# Meeting the Active-Site Face of a Thioredoxin: A Minibinder Case Study

The surface at stake is the active-site face of a thioredoxin from an Armatimonadota bacterium. Thioredoxins are small redox proteins whose paired cysteines sit at the start of a helix, and here the neighboring loops complete a mostly hydrophobic patch edged with charge. The binder is a helical minibinder that lays a loop and parts of several helices across this patch. Structures and binding effects alike come from computer models, not from experiments.

Target, thioredoxin: MAVPKNPQSRVTAVKNISSSAKSVKKTKPAAQAKLPKLVDLGAEKCMPCKMMVPVLEELRKEYKGKLEVVFIDVWKDRDAGEKYKIRAIPTQIFYDKNGKELARHEGYIPKEDIIKIFKEKGVEL

Starting binder: MGEKLRRILDRAEENFPSEEMLRRMRELLEREPDRFSSDGELLIFLLSMQPYSLGPKDMYESYRKLYDAAKEIGDEEAAEVLRDFMEAVQ

Structure prediction before any mutation:
């Protein structure tokens, strides 16, 4: 890593160091900064995935401002399934407020169990 | 409880599109055979996930094989659940 000699090189070098320091840029891909995040990967035509819809809506209402809830349709976004390396749908991925992956669950899961998993992993909602 | 569902899984095994799906269903059934009071509810629980690698056509065929087995065994409650799941993937 050479010392940058111009503004463009310095910016690139700083980005590389930051990326390399943790390989996690914080806040960006898995979470909005400062909120824990639940990502549900599924599909509209998947019956157990459809069963998650009311669970996600209840979470959005009940934990507004305290939990970010994201749904990704892996049949419409073909890269998402490979990016997250899922084996089944629906799959829920649990992130803390810093974007660290805490846990995964495969299949339908009721709201109360989602809250319990966050608590077991140190996230009080 | 779940004796008919086990027979359904056994009859559907030949050329089932996903051995992983079938294995997971058997494991759930063995672990929690009394979780629900009806075959329909128990079957919905067994179908709580599907393999990511299977598309709608393979999932339809999976449900159809289970449906045919349910009809052969005379488990009409399971058959109704599977009809709904077949419709959902179309």
């Amino acid at each position: 890593m050479a010392v940058p000699k111009n503004p463009q090189s310095r910016v690139t070098a700083v980005k590389n160091i930051s990326s390399s320091a943790k390989s996690v840029k914080k806040t960006k891909p898995a979470a909005q900064a400062k909120l824990p995040k639940l990502v549900d990967l599924g599909a509209e035509k998947c019956m157990p995935c459809k069963m998650m819809v009311p669970v996600l809506e209840e979470l959005r209402k009940e934990y507004k401002g305290k939990l970010e809830v994201v749904f990704i349709d892996v049949w419409k976004d073909r890269d998402a399934g490979e990016k997250y390396k899922i084996r089944a749908i629906p799959t829920q991925i649990f992130y803390d407020k810093n974007g660290k992956e805490l846990a995964r669950h495969e299949g339908y899961i009721p709201k109360e169990d989602i809250i319990k998993i966050f608590k077991e992993k140190g996230v009080e909602l | 409880m779940g004796e008919k569902l086990r027979r359904i899984l056994d009859r559907a095994e030949e050329n089932f599109p996903s051995e992983e799906m079938l294995r997971r269903m058997r494991e759930l059934l063995e672990r929690e055979p009394d979780r629900f009071s009806s075959d329909g509810e128990l079957l919905i629980f067994l179908l709580s996930m599907q393999p990511y690698s299977l598309g709608p056509k393979d999932m339809y065929e999976s449900y159809r094989k289970l449906y045919d087995a349910a009809k052969e065994i005379g488990d009409e409650e399971a058959a109704e659940v599977l009809r709904d799941f077949m419709e959902a993937v179309q």

On the target, C46, M47, P48 and M51 form the active-site end of the patch. W75 stands beside them, and the strip from I86 to I89 runs along the other side, with E106 and Y108 at the margin. The binder's central loop does much of the covering. There Y52 lies against V74, G81, I86, R87 and A88, while M49 meets A88 and Q50 meets C46 and I89. The backbones of S48, Q50 and Y52 hydrogen-bond to the backbones of Y108, I89 and R87. Around the loop, I44 packs on M51, P56 on W75, and F85 and A88 on M47. R24 forms a salt bridge with E106, though it also lies near the like-charged R87.

## 1. Trial 1: Q50F and Y52G

Both edits fall in the central loop. Q50F replaces a polar side chain that touches C46 and I89 with an aromatic ring; Y52G removes the ring that rests on V74, G81 and the I86–A88 strip.

With Q50F and Y52G in place, the binder is predicted to underperform the current lead by a wide margin, so the lead stays. The model finds no reliable placement, leaving no new contacts to read. Losing the large Y52 side chain is a likely cost, but Q50F is not tested separately.

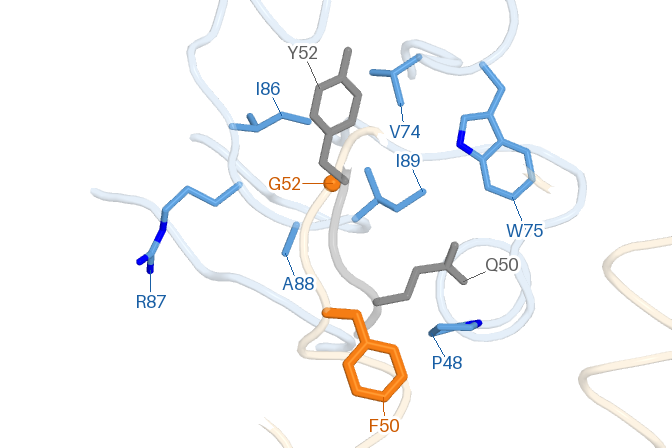
Close-up of Q50F and Y52G near target residues W75, I86, R87, A88 and I89, with the old side chains in gray, the new ones in orange and the target in blue. These views use one predicted model apiece and draw its polar contacts as dashes; the text goes by what most predictions agree on, which may be fewer bonds.

## 2. Trial 2: L47A

L47 lies on helix 3, just before the loop, and only grazes the target at P48. The edit trims it to alanine.

L47A in the binder is predicted to weaken binding to the target severely, and the lead is kept. The complex no longer has a dependable predicted pose. So slight a contact cannot explain so large a loss; the missing hydrophobic bulk may matter more within the binder itself.

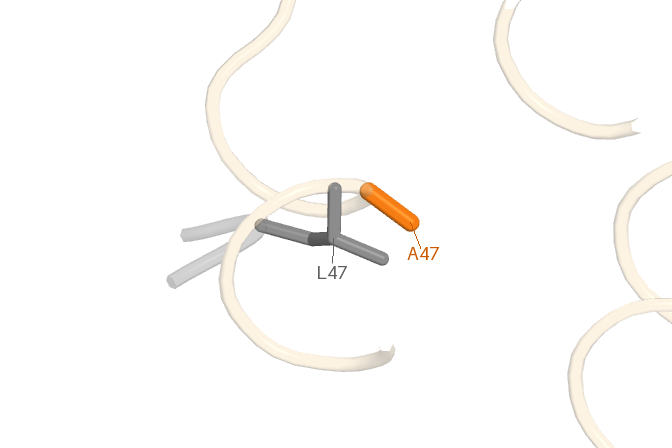
Close-up of L47A, laid onto the earlier design's pose, with no target residue close enough to be drawn.

## 3. Trial 3: Y52F and P56R

Y52F keeps the loop's ring but drops its hydroxyl. P56R, at helix 4, puts a long, positively charged side chain where proline packs on W75.

Y52F with P56R: the predicted effect is neutral for binding, about level with the current lead, which stays. The pose shifts. F52 keeps all of tyrosine's contacts, including the backbone bond to R87, and adds R78. R56 packs on W75 and K45, despite sharing K45's charge. The ring of residue 52 probably matters more than its hydroxyl.

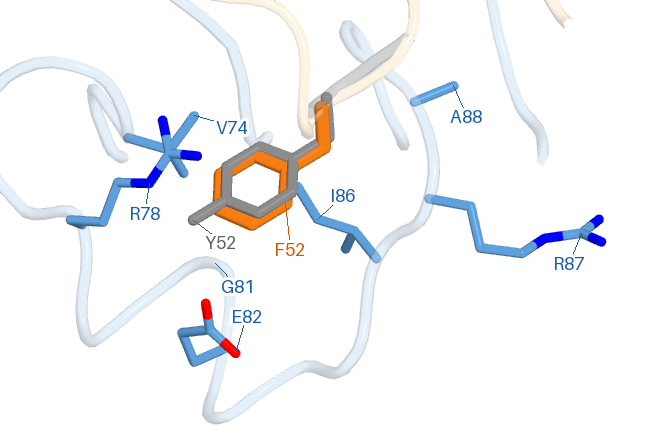
Close-up of Y52F near target residues V74, R78, G81, I86, R87 and A88.

## 4. Trial 4: L47V and F85L

L47V shortens the helix 3 side chain that skims P48. F85L, on helix 5, swaps an aromatic ring packed on M47 for a smaller aliphatic group.

Following L47V and F85L, this binder is expected to bind the target far less tightly, and the lead is unchanged. No trustworthy arrangement emerges from the model. Both edits reduce hydrophobic size, a plausible cause, but the trial cannot divide the loss between them.

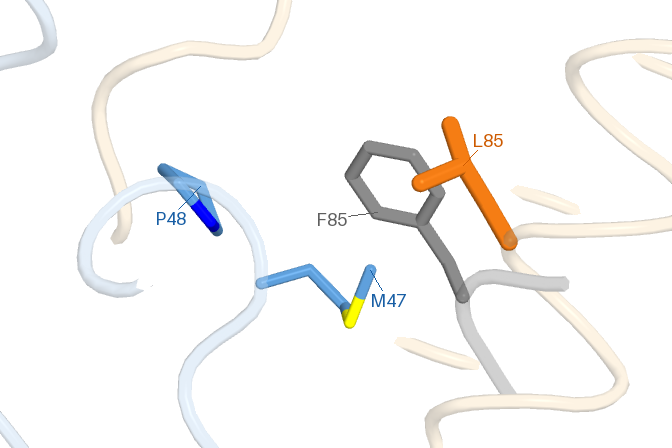
Close-up of F85L near target residues M47 and P48.

## 5. Trial 5: R24K and L47V

R24K, on helix 2, exchanges one positive side chain for another at the salt bridge with E106, close to R87. L47V again shortens the residue that brushes P48.

R24K and L47V within the binding region of the binder are predicted to disfavor binding strongly; neither is carried forward. The predicted pose is again too uncertain to interpret. Since lysine preserves the charge, the smaller residue at 47 is a reasonable suspect, though not an isolated one.

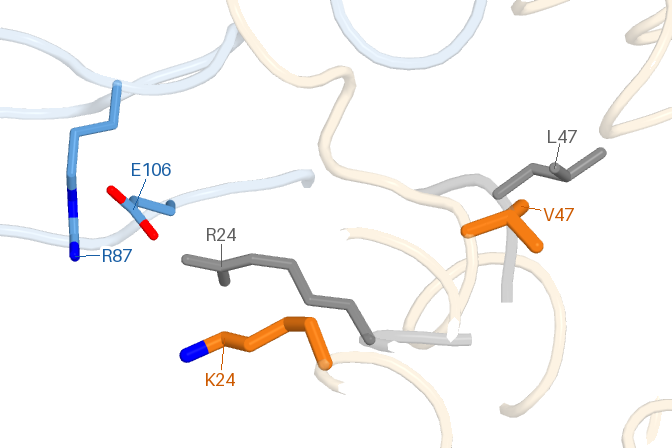
Close-up of R24K and L47V near target residues R87 and E106.

## 6. Trial 6: Q50E and F85Y

Q50E gives the loop a negative charge where glutamine touches C46 and I89. F85Y adds a hydroxyl to the helix 5 ring resting on M47.

Carrying Q50E and F85Y, the complex with the target is predicted to be more stable than the current lead, and this design becomes the new lead. E50 keeps the backbone bond to I89 but loses the side-chain packing, while Y85 still covers M47. M59 and V89 now pack on W75. The added polarity may suit the patch's edge, but the edits' shares are unknown.

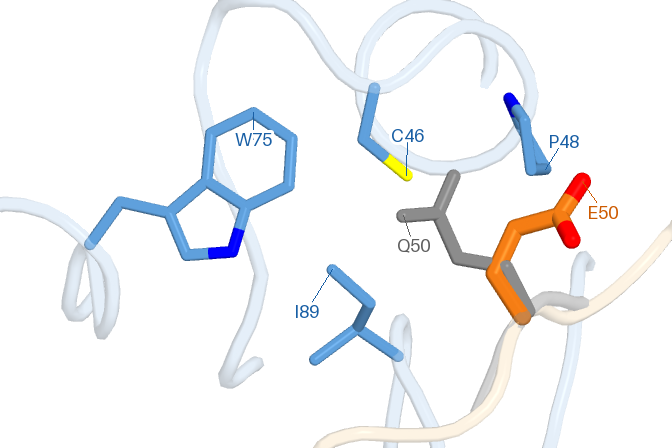
Close-up of Q50E near target residues C46, P48, W75 and I89.

## 7. Trial 7: E50Y and M59E

E50Y puts an aromatic ring at a loop position now held to I89 through its backbone. M59E, on helix 4, replaces a hydrophobic side chain packed on W75 with a charged one.

With E50Y and M59E in place, the binder is predicted to underperform the current lead, which remains. Y50 reaches C46, P48, W75 and I89 and keeps its backbone bond. E59 packs on C46, and its side chain hydrogen-bonds to the backbone of M47. The backbones of Y52 and A88 gain bonds to W75 and K50, while V89 leaves W75 and the backbone of Q90 loses its bond to K45. These contacts do not explain the decline.

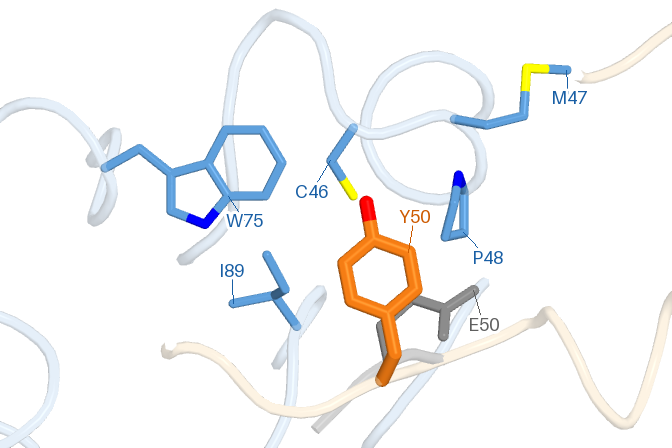
Close-up of E50Y near target residues C46, M47, P48, W75 and I89.

## 8. Trial 8: E50Y, M59R and Y85F

E50Y returns, this time with M59R, which places a positive charge where methionine meets W75, and Y85F, which removes the hydroxyl from the ring on M47.

E50Y, M59R and Y85F in the binder are together predicted to weaken binding to the target greatly, and the lead stands. The model gives no settled interface. Replacing hydrophobic M59 with a charged residue may contribute, but the trial isolates none of the edits.

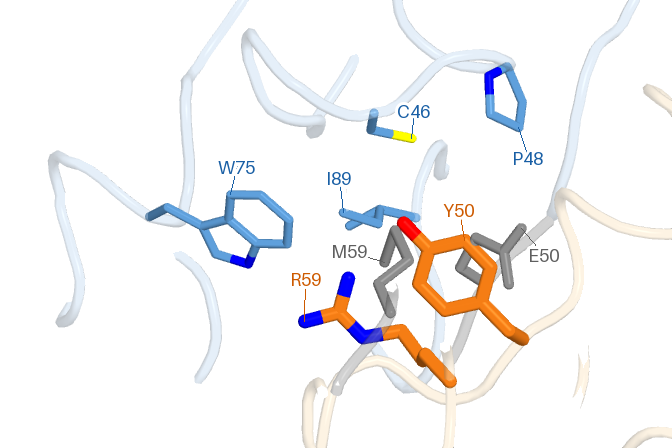
Close-up of E50Y and M59R near target residues C46, P48, W75 and I89.

## 9. Trial 9: I44W and M59L

I44W enlarges the helix 3 side chain that packs on M51. M59L keeps a hydrophobic residue facing W75.

I44W with M59L: the predicted effect is neutral for binding, so the lead is retained. W44 reaches P4 and Y108 as well as M51, L59 still packs on W75, and Y85 gains P48. Meanwhile R24 loses its salt bridge with E106, which may offset the added hydrophobic contact.

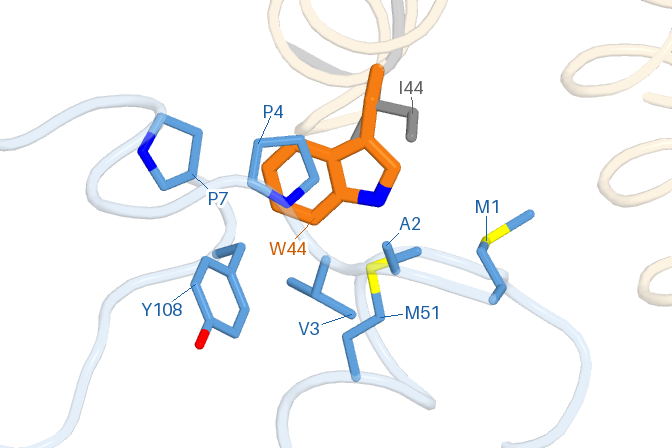
Close-up of I44W near target residues P4, M51 and Y108, with the old binder laid onto the new pose.

## 10. Trial 10: E50F and Y85D

E50F swaps the loop's charged side chain for a ring, with the backbone bond to I89 as the starting contact. Y85D replaces the ring on M47 with a short, negatively charged group.

Following E50F and Y85D, this binder is predicted to bind the target much less tightly, and neither edit is kept. No firm pose is available for comparison. Aspartate is a poor substitute for an aromatic ring against M47, a likely contributor, although E50F changes at the same time.

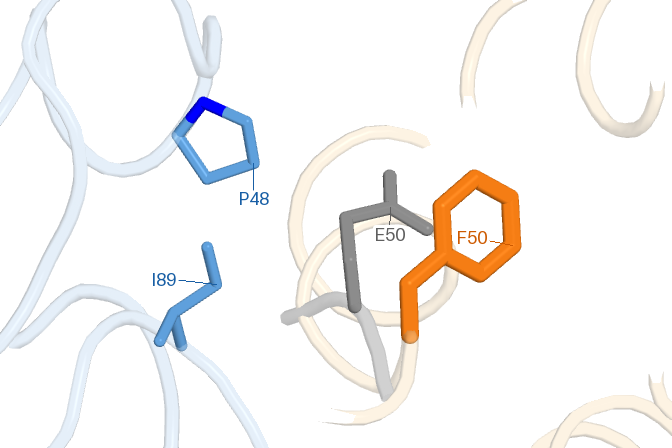
Close-up of E50F near target residues P48 and I89.

## 11. Trial 11: S53G

S53 follows Y52 in the loop and has no lasting contact with the target. The edit removes its side chain.

S53G within the binding region of the binder is predicted to favor binding to the target, and it enters the lead. The pose shifts: E50 now packs on C46 and P48, while M59 and V89 leave W75 and the backbone of Q90 loses its bond to K45. G53 itself still touches nothing steadily. Glycine's flexibility may help the loop settle.

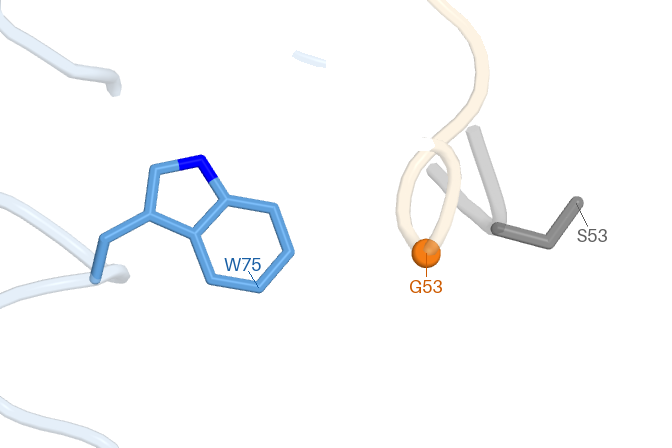
Close-up of S53G near target residue W75, with the old binder laid onto the new pose.

## 12. Trial 12: Y52A

The edit cuts back the loop's tyrosine, which packs on V74, G81, I86, R87 and A88, to a methyl group.

Carrying Y52A, the complex with the target is predicted to be far less stable than the current lead, which stays. The pose shifts. A52 keeps I86, R87, A88 and the backbone bond to R87, but V74 and G81 are lost. The missing aromatic bulk is the probable cost in this design.

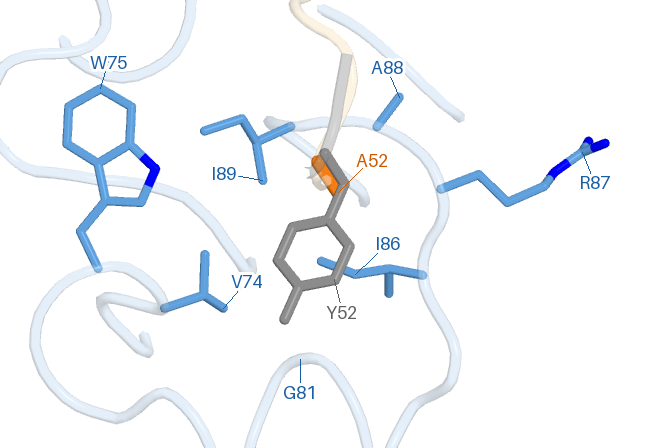
Close-up of Y52A near target residues V74, G81, I86, R87 and A88.

## 13. Trial 13: R35M, S48D and D84W

R35 lies in a loop away from the target. S48 bonds to Y108 through its backbone, and D84, on helix 5, forms a salt bridge with the target's R10. The edits make these methionine, aspartate and tryptophan.

With R35M, S48D and D84W in place, the binder is predicted to underperform the current lead by a large margin; the lead holds. The pose shifts. D48 keeps the backbone bond and packs on P48, M35 remains without contact, and W84 loses the salt bridge. That lost charge pairing may contribute, but the edits cannot be separated.

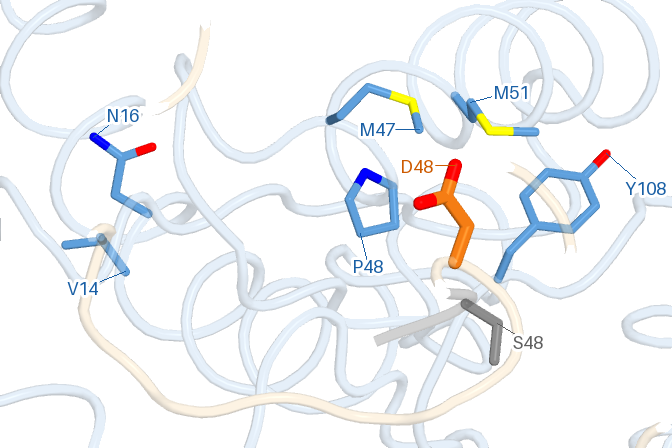
Close-up of S48D near target residues M47, P48, M51 and Y108.

## 14. Trial 14: E50N and Y52M

E50N replaces the charged side chain on C46 and P48 with a shorter, neutral one. Y52M trades the loop's ring for a flexible hydrophobic chain.

E50N and Y52M in the binder are predicted to weaken binding to the target, so the lead is unchanged. N50 keeps only its backbone bond to I89. M52 retains V74, I86, R87, A88 and its backbone bond, but not G81. M59 returns to W75, and R24 again lies near like-charged R87. Reduced side-chain contact from the loop may explain the decline.

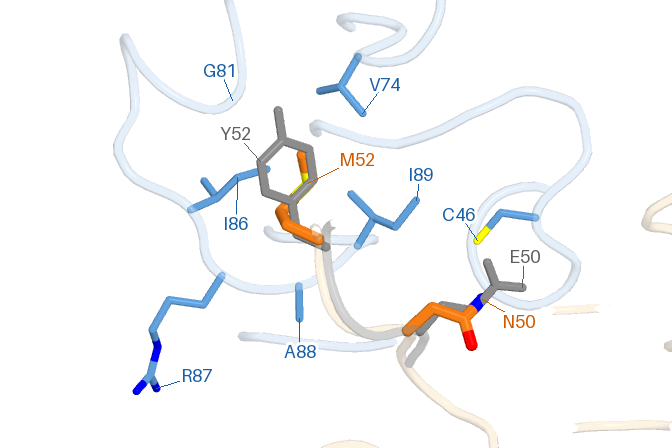
Close-up of E50N and Y52M near target residues C46, V74, G81, I86, R87, A88 and I89.

## 15. Trial 15: R35E, L47F and E87L

R35E reverses a charge in a loop that does not touch the target. L47F enlarges the helix 3 residue grazing P48, and E87L removes a charge on helix 5, where glutamate scarcely reaches M1.

R35E, L47F and E87L: the predicted effect is strongly unfavorable for binding, and the lead remains. The model offers no convincing pose. Phenylalanine may be too large for the space leucine fills, but the other edits could also be responsible.

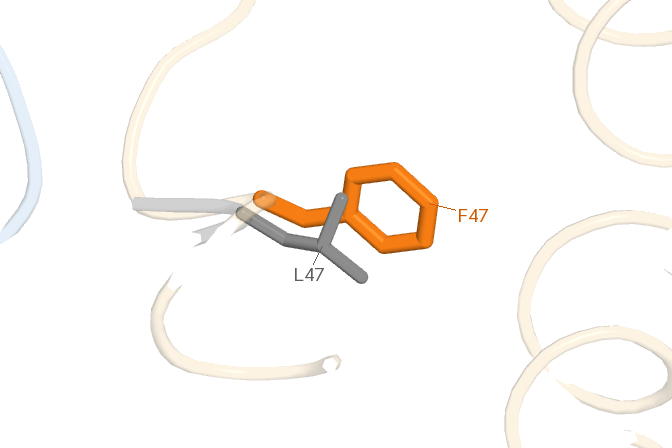
Close-up of L47F, with no target residue close enough to be drawn.

## 16. Trial 16: G53I

The edit places a bulky, branched side chain at the loop glycine, which has no steady contact with the target.

Following G53I, this binder is predicted to bind the target far less tightly, and glycine stays in the lead. I53 makes no steady contact either, so contacts do not account for the loss. Isoleucine's bulk and stiffness probably disturb the loop.

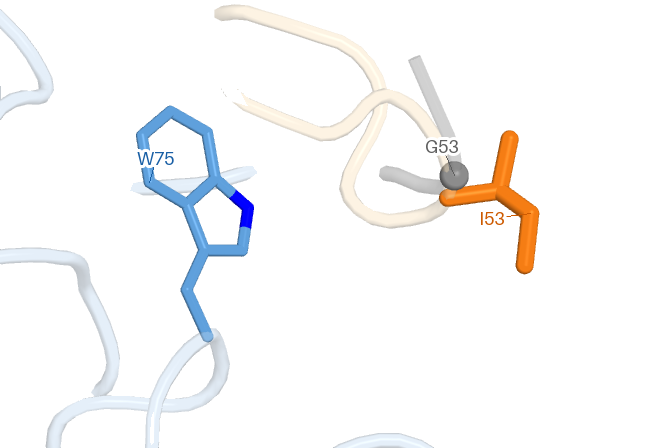
Close-up of G53I near target residue W75.

## 17. Trial 17: M49F and D84N

M49F puts a ring in the loop where methionine packs on A88. D84N, on helix 5, neutralizes the residue paired with the target's R10.

M49F and D84N within the binding region of the binder are predicted to favor binding to the target, and both join the lead. F49 still packs on A88, while N84 has no steady contact. The aromatic ring may suit this hydrophobic spot, but its share of the gain is not isolated.

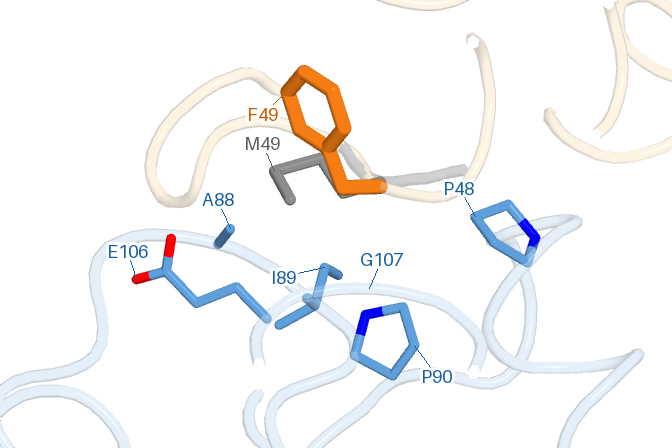
Close-up of M49F near target residues P48, A88, I89 and P90.

## 18. Trial 18: E32D, F45H and N84E

None of the old residues steadily touches the target. E32D shortens an acidic loop residue, F45H makes a helix 3 ring more polar, and N84E restores a negative charge on helix 5.

Carrying E32D, F45H and N84E, the complex with the target is predicted to be more stable than the current lead, and the edited design takes its place. D32, H45 and E84 make no steady contacts either. The interface therefore gives no reason for the gain.

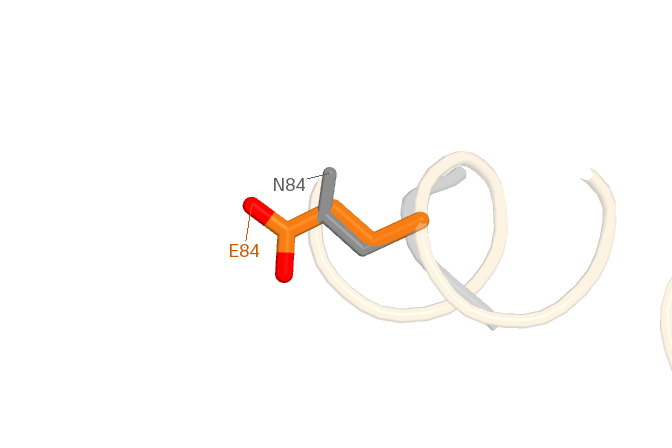
Close-up of N84E, with no target residue close enough to be drawn.

## 19. Trial 19: L28D, Y52A and K71R

Y52A again strips the ring from V74, G81, I86, R87 and A88. L28D, on helix 2, and K71R, on helix 4, change residues without steady target contact.

With L28D, Y52A and K71R in place, the binder is predicted to match the current lead, which stays. A52 loses V74 and G81, just as before, while D28 and R71 touch nothing steadily. Either the other edits compensate or this lead tolerates the loss better; the contacts do not decide.

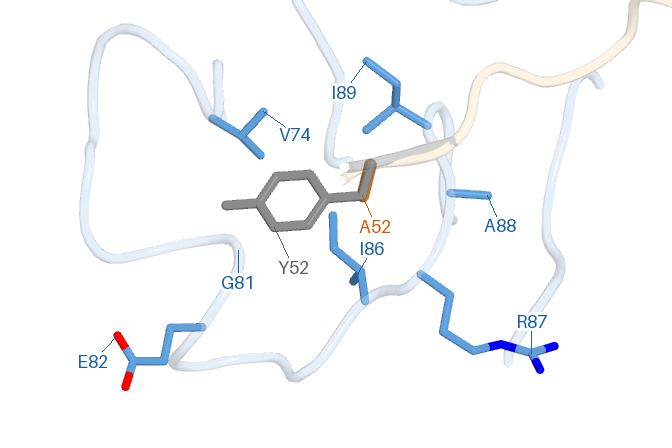
Close-up of Y52A near target residues V74, G81, I86, R87 and A88.

## The overall best and what this target wants

The overall best is the design from Trial 18, predicted to bind far better than the starting binder.

Best design: MGEKLRRILDRAEENFPSEEMLRRMRELLERDPDRFSSDGELLIHLLSFEPYGLGPKDMYESYRKLYDAAKEIGDEEAAEVLREYMEAVQ

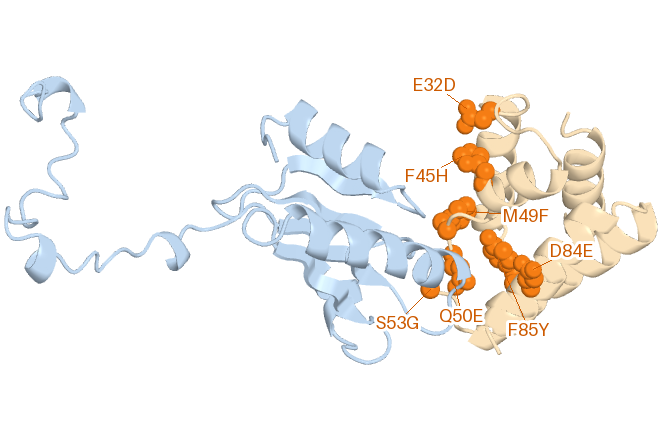
The whole final complex, with the target in pale blue, the binder in pale orange and the side chains that differ from the start as orange spheres.

The predictions favor a snug central loop. Position 52 wants a broad hydrophobic side chain, preferably aromatic, against V74, G81 and the I86–A88 strip. Phenylalanine appears to serve as well as tyrosine, though alanine's differing results make the size of the benefit depend on context. Position 49 suits a hydrophobic residue on A88, perhaps an aromatic one. At 50, glutamate is the favored choice beside C46 and P48; the aromatic and asparagine versions all fare worse, but always alongside other edits. The backbone bonds from 48, 50 and 52 recur and are worth preserving.

Residues that touch little still matter. Glycine is favored at 53, where isoleucine is costly. Leucine is the safest choice at 47: alanine alone is harmful, and valine and phenylalanine appear only in combinations that fail in the model.

Around the loop, position 44 needs a hydrophobic side chain for M51, position 85 an aromatic one for M47, and position 24 a positive charge for E106. At 59, the hydrophobic choices hold up better than the charged ones, though never in isolation. The predictions advise against bulk at 53, trimming at 47 and charge in place of the ring at 85, with that last warning resting on a paired trial. They also caution that more contacts do not guarantee a better predicted binder.